# Shaping a minibinder against a cyclophilin-like domain

The surface our binder covered was a patch of strands bearing exposed tryptophan and tyrosine rings, bordered by a short helical stretch and by loops with both oily and charged side chains. It belonged to a cyclophilin TM1367-like domain-containing protein from Nitrospirota.

The target sequence: MTAPAKRIRIIIGGVRLEAELRKTKTADEVYAALPVTAAISTWGEEFYFPISGVRDYRETATTQVKVGDIAFWGAGKVLAIFFGRTPMSVGIDPVPADRVNIIGTIIGDATKLRQVMDVATIQLEPV

The starting binder, 74 residues long: MNKEELERKARKAKRKLLKVAKREGVSEEEALEIFELAYQVALNNEDDFEDNDEFVEFVERMFRKILRRYRELR

Co-folded model of the target and the binder:
Amino acid sequence: MTAPAKRIRIIIGGVRLEAELRKTKTADEVYAALPVTAAISTWGEEFYFPISGVRDYRETATTQVKVGDIAFWGAGKVLAIFFGRTPMSVGIDPVPADRVNIIGTIIGDATKLRQVMDVATIQLEPV
Amino acid sequence: MNKEELERKARKAKRKLLKVAKREGVSEEEALEIFELAYQVALNNEDDFEDNDEFVEFVERMFRKILRRYRELR
Repeated sequence: MTAPAKRIRIIIGGVRLEAELRKTKTADEVYAALPVTAAISTWGEEFYFPISGVRDYRETATTQVKVGDIAFWGAGKVLAIFFGRTPMSVGIDPVPADRVNIIGTIIGDATKLRQVMDVATIQLEPV
Repeated sequence: MNKEELERKARKAKRKLLKVAKREGVSEEEALEIFELAYQVALNNEDDFEDNDEFVEFVERMFRKILRRYRELR
């Protein structure tokens, strides 16, 4: 018996996207920390921002991410959202700076986030 | 934390780390991308550090970790 996957809403300027969280302890702690409002930082086509109260249970420890992935970087205590190339990338795919723990994935077209790279604030909320 | 002291120590660390990256064949532009990420992460976690030395040590440790991975991908 499994509960349905939890969903979150991502709001940056005029862009609203939803994401489905993985069924992991780290993702559950991210969900429990919502709502979050934070200042966005960019690193290529990656948004990252601080999140408190989340332990990295390291369900994944991977540099293999794709457009739309949302990951927790425990060393930096940040969530990252990947929507294109980063400075680590060799090709067109995102590459994180370090191993990350993927906690969810955006439903639909994450490349819409390119439209809001100049927006200073992100909101995350439960659906 | 003393902001003037932090800025001085950060400039010194930046110069050192850029020299490390250059010796390892990484361009200044690429090393700056790595430094800016490490520095911003430290700023996001500023309250975790007791003093400017801990802040800068974190930046250096993070920079070297990311630099190693950057080199491994190339």

The binder met the target with its second and third helices. Every structure was a computer model, and every effect on binding was predicted from those models rather than measured.

## 1. L73F

We began late in helix 3, where the binder's L73 rested against the target's M88. Phenylalanine there brought a large predicted loss. The ring still reached M88, but the binder's R74 lost its hydrogen bond to that residue's backbone. Perhaps the rigid ring displaced the binder's tail.

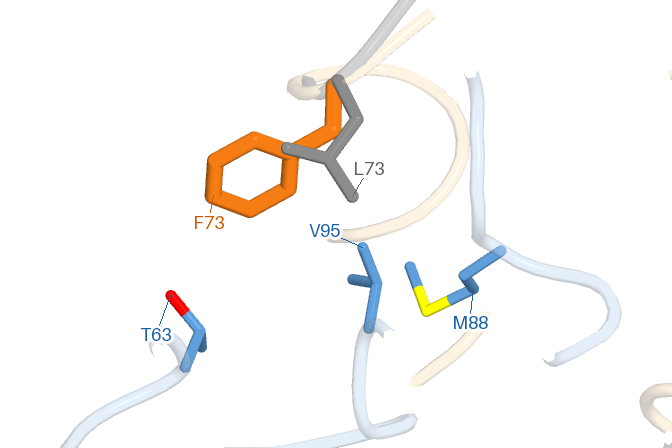
L73F near the target's T63, M88 and V95, with the old side chain gray, the new one orange and target residues blue. In every panel, a dashed line is a polar contact in that particular model; a bond that most other predictions lack is treated as absent in the text.

## 2. R69T

The binder's R69 touched the target's T63 and lay near the like-charged R99. With threonine, predicted binding was essentially unchanged. T69 met the target's A97 and hydrogen-bonded to D98, but the binder's E33 lost its backbone hydrogen bond to W43 as other contacts shifted. These changes may have cancelled out.

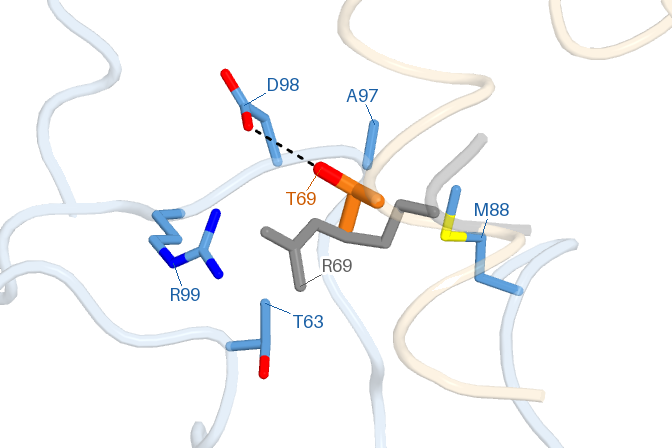
R69T with the target's T63, A97, D98 and R99.

## 3. E30R

In helix 2, the binder's E30 had no lasting contact with the target. Changing it to arginine gave a predicted gain, and this design became the parent sequence. R30 lay against the target's P87, so its longer side chain probably extended the interface onto that loop.

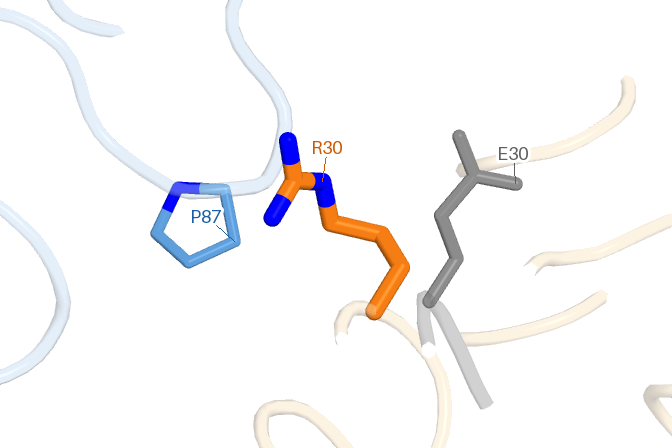
E30R beside the target's P87.

## 4. L37F and Q40G

The binder's L37 sat among the target's W43, Y48 and W73, while its Q40 leaned on Y48. Substituting both led to a large predicted loss. F37 kept its aromatic neighbours and added A97, whereas G40 lost touch with the target. Glycine could have both uncovered Y48 and loosened the helix, though this design alone could not separate the substitutions.

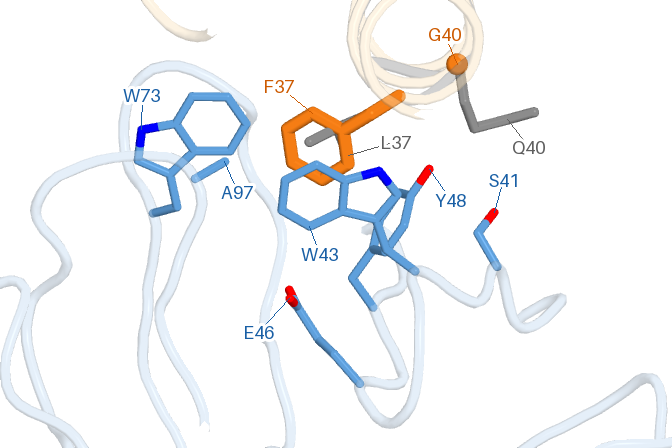
L37F and Q40G among the target's W43, Y48, W73 and A97.

## 5. L37F

What about phenylalanine alone, in place of the leucine among those rings? The prediction hardly moved. F37 again met the target's W43, Y48, W73 and A97, so there seemed to be room for it, though no reward. That pointed to Q40G for the previous loss, at least alongside F37.

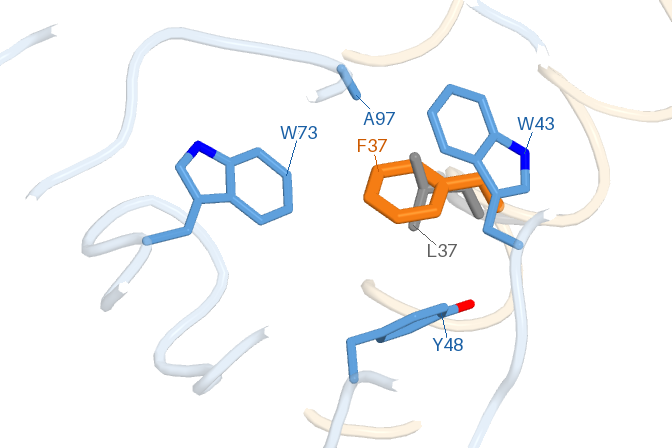
L37F with the target's W43, Y48, W73 and A97.

## 6. M62Q and I66V

On helix 3, the binder's M62 contacted the target's W73, and its I66 contacted A97. This pair of substitutions produced no clear predicted change. Q62 only grazed W73, while V66 kept A97 and also met W43. The methionine contact looked dispensable, unless the valine compensated.

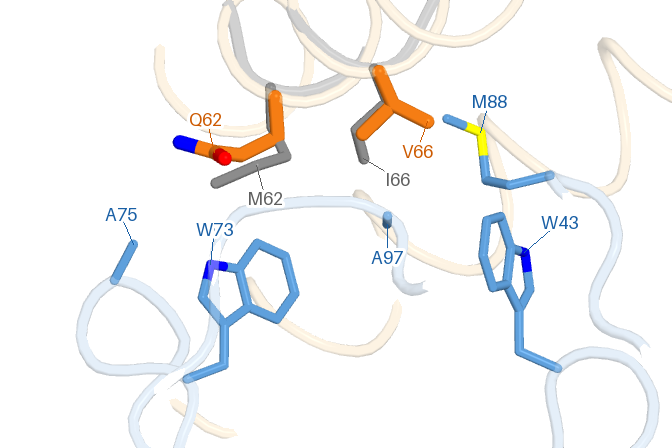
M62Q and I66V near the target's W43, W73 and A97.

## 7. L37F and N44G

Here the substitution at the binder's L37, among the aromatics, was paired with one at N44, which lay against the target's P50. A predicted loss followed. F37 made its earlier contacts and the binder's I66 picked up M88, but G44 left P50. Since L37F alone had been neutral, the glycine was the likelier cause, through lost contact or a less stable helix.

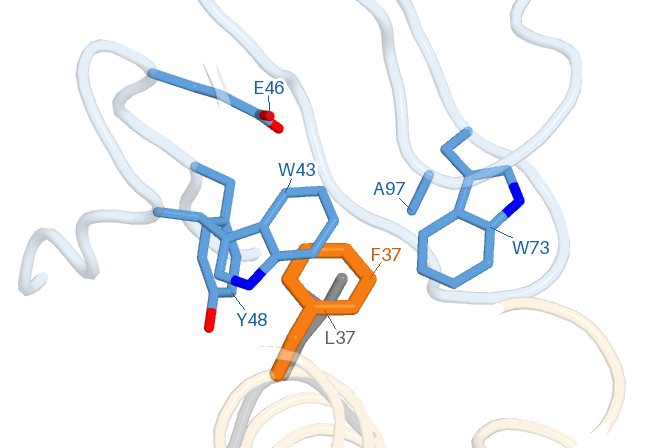
L37F amid the target's W43, Y48, W73 and A97.

## 8. L73I

In the current parent sequence, the binder's L73 only brushed the target's M88, V90 and V95. Isoleucine left predicted binding about where it was. It skimmed the same residues, as one might expect for a side chain of the same size at a loose edge.

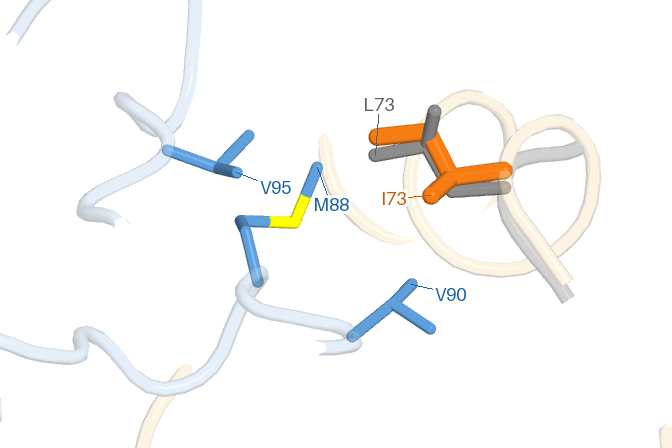
L73I facing the target's M88, V90 and V95.

## 9. L73M

Next, that lightly touching leucine became methionine. There was neither a predicted gain nor a loss to speak of, although M73 settled more firmly against the target's M88 and V95. The position seemed to accept aliphatic side chains more readily than a ring, without profiting from closer contact.

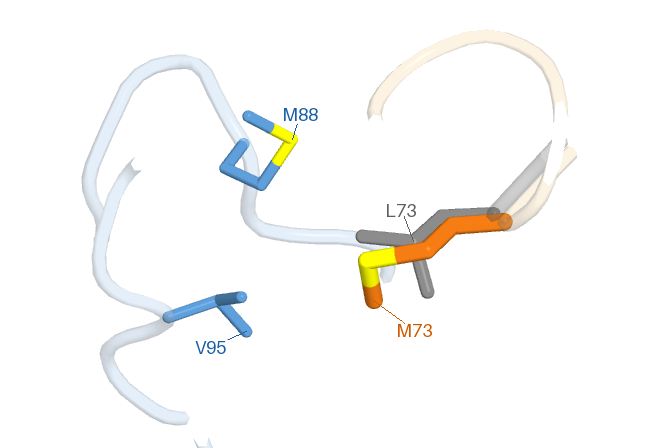
L73M next to the target's M88 and V95.

## 10. L37A and I66V

This design shortened the binder's L37, in the aromatic patch, and I66, against the target's A97. The predicted loss was large. A37 reached only W43, giving up Y48 and W73, while V66 held on to A97. Valine had been tolerated in design 6, so the likely cause was the gap alanine left among the rings.

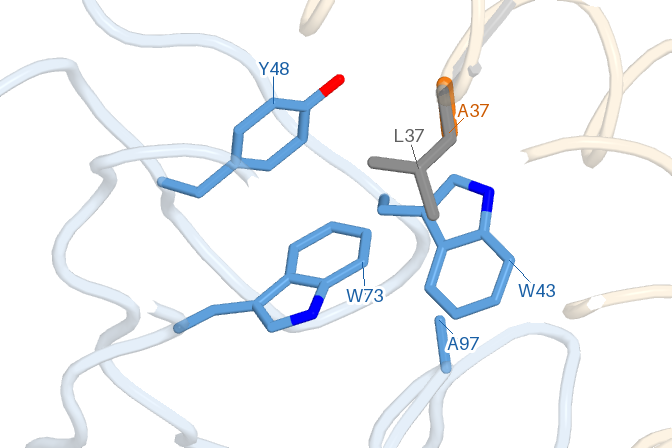
L37A with the target's W43, Y48, W73 and A97.

## 11. L37A and Y70Q

Alanine again replaced the binder's L37 among the rings, and glutamine replaced Y70, which rested on the target's M88. This came out as a large predicted loss, with no reliable placement of the binder and thus no contacts to interpret. Stripping hydrophobic surface from both helices was a plausible cause, but the share due to Y70Q remained unknown.

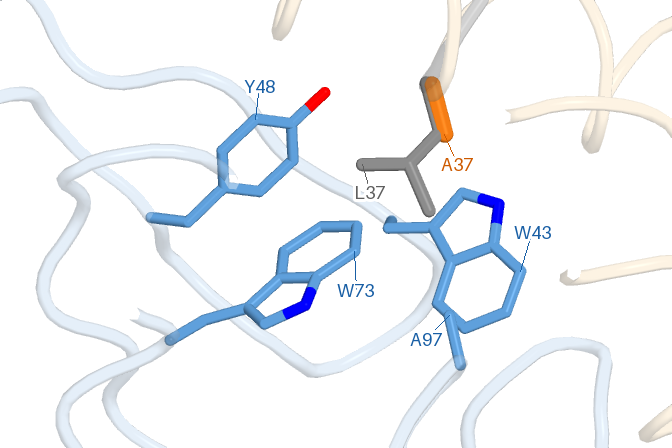
L37A and the target's W43, Y48, W73 and A97.

## 12. V41Y and D48Q

The binder's V41 nestled against the target's W73 and G76, and its D48 formed a salt bridge with K77. Changing both incurred a large predicted loss, and the modelling found no trustworthy bound arrangement. Tyrosine may have been too bulky for the valine's place, and glutamine removed the charge, but neither was tested alone.

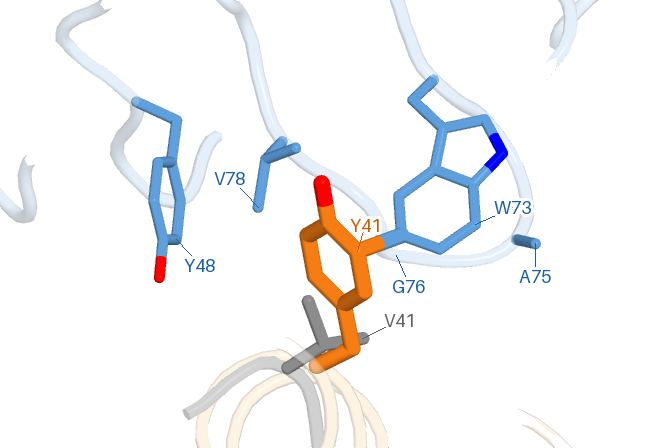
V41Y near the target's Y48, W73, G76 and V78.

## 13. N52P and M62Q

The binder's N52, near the start of helix 3, had no regular target partner, while its M62 touched the target's W73. Together these substitutions yielded a predicted gain, and both passed into the parent sequence.

P52 stayed clear of the target, and Q62 just skimmed W73 and A75. Elsewhere, the binder's V41 gained contact with Y48, and its K65 with D98. Proline often suits the start of a helix and might have steadied this one, but neither substitution could be credited alone.

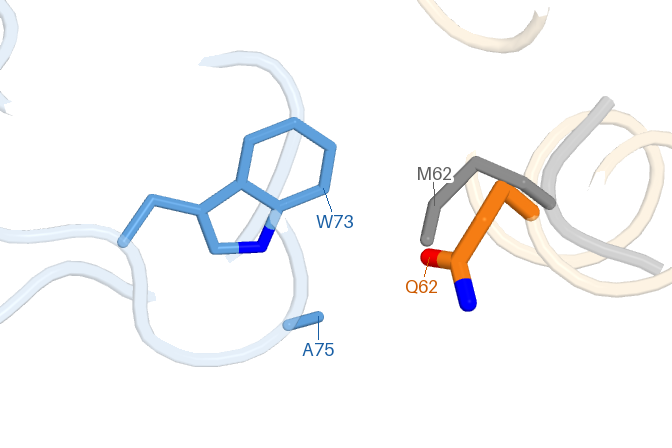
M62Q beside the target's W73 and A75.

## 14. Q40M

We returned to the binder's Q40, which leaned on the target's Y48. Methionine registered a predicted loss. It still touched Y48, and the binder's N45 gained a hydrogen bond to K77, but its V41 slipped off Y48. A greasier side chain apparently could not stand in for glutamine, perhaps because the helix sat differently.

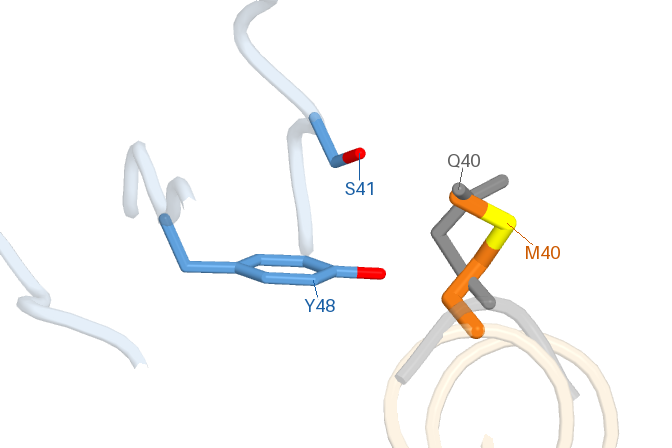
Q40M with the target's S41 and Y48.

## 15. R30W and L37V

By now the binder's R30 both touched the target's P87 and hydrogen-bonded to its backbone, and L37 remained among the aromatics. Substituting both caused a large predicted loss. W30 kept the contact without the hydrogen bond. V37 still met W43, Y48 and W73, but the binder's V41 lost Y48. The missing bond, a looser fit of the shorter valine, or both could have been responsible.

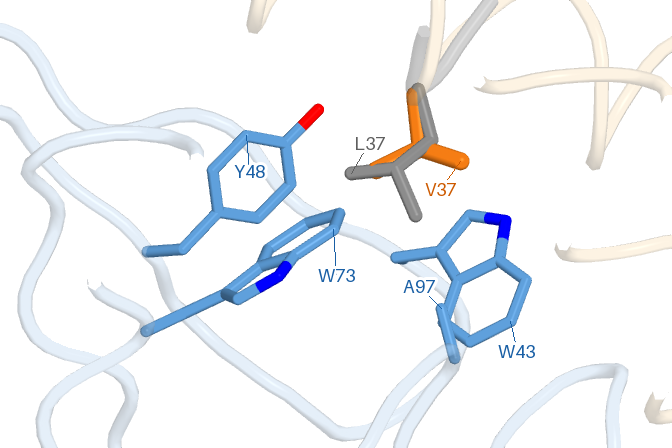
L37V among the target's W43, Y48, W73 and A97.

## 16. N44Q and I66R

These substitutions fell on the binder's N44, against the target's P50, and I66, against A97. The result was a large predicted loss, despite some attractive new contacts. Q44 traded P50 for a hydrogen bond to S41, and R66 spread across W73, M88 and A97 and formed a salt bridge with D98.

Meanwhile, the binder's L37 lost W73, and its R30 lost the hydrogen bond to P87. A long, charged side chain may have disturbed the hydrophobic centre, though N44Q could also have contributed.

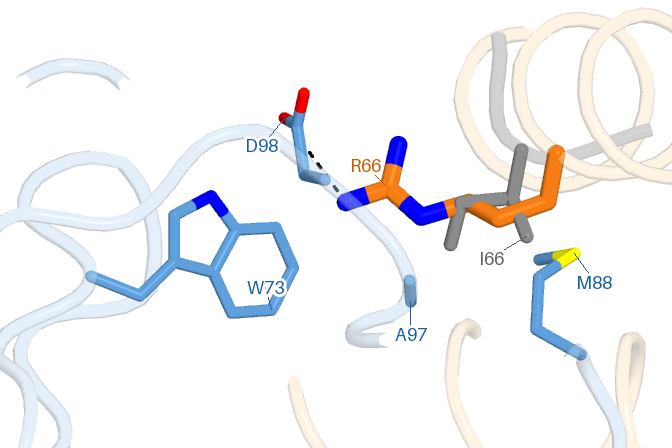
I66R with the target's W73, M88, A97 and D98.

## 17. D48G and R74V

The binder's D48 paired with the target's K77, and its terminal R74 hydrogen-bonded to the backbone of M88. Replacing both made little predicted difference. G48 made no persistent contact, and V74 merely brushed V90. These polar links at the rim seemed expendable, perhaps because water competed for them. That made V41Y the stronger suspect in design 12, and suggested that R74's lost bond did not by itself explain design 1.

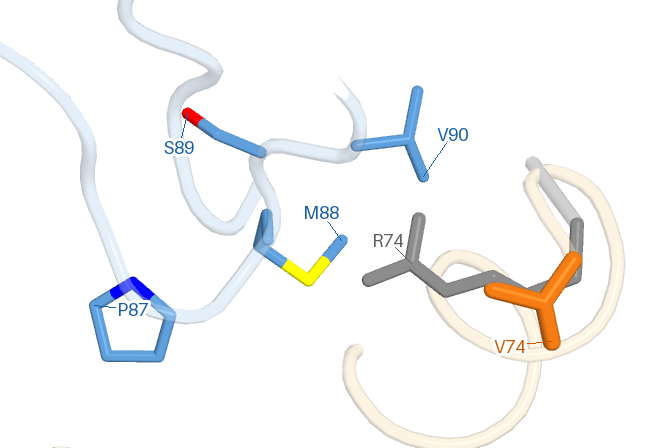
R74V near the target's M88, S89 and V90.

## 18. Q40G and N44G

Glycine replaced both the binder's Q40, on the target's Y48, and its N44, on P50. A predicted loss resulted. Both contacts became faint, although the binder's F58 gained one with A75. Thinner coverage and a floppier helix were again plausible reasons. The loss was milder than in design 4, hinting that the cost of Q40G depended on the surrounding sequence.

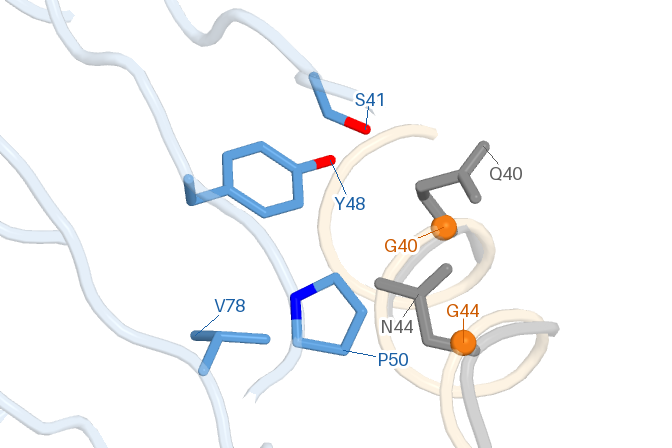
Q40G and N44G facing the target's S41, Y48 and P50.

## What the predictions favored

The best design was number 13, which carried E30R, N52P and M62Q and showed a large predicted gain over the start, with a confidently modelled interface.

Its sequence: MNKEELERKARKAKRKLLKVAKREGVSEERALEIFELAYQVALNNEDDFEDPDEFVEFVERQFRKILRRYRELR

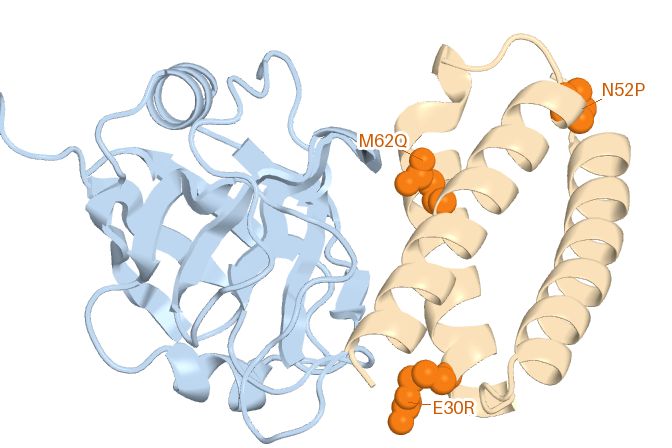
The final complex, with the target pale blue, the binder pale orange and side chains that differ from the start as orange spheres.

So what did this target want? Above all, the predictions favored covering its W43, Y48 and W73 with a substantial hydrophobic side chain at binder position 37, either leucine or phenylalanine. Beside that, they favored keeping the compact V41, with Q40 on the target's Y48 and N44 on P50. Arginine at binder position 30 extended the interface to the target's P87.

On helix 3, the predictions accepted isoleucine or valine at 66, facing the target's A97, and favored P52 and Q62 as a pair. Y70 stayed against the target's M88, though it was never tested alone. The binder's rim positions 48, 69 and 74 tolerated the changes made in designs 2 and 17, and 73 accepted aliphatic side chains.

The predictions argued against phenylalanine at 73, methionine at 40, and glycine at 40 or 44. Alanine or valine at 37, tyrosine at 41 and arginine at 66 also looked worth avoiding, although these, like the glycines, were seen only alongside other substitutions.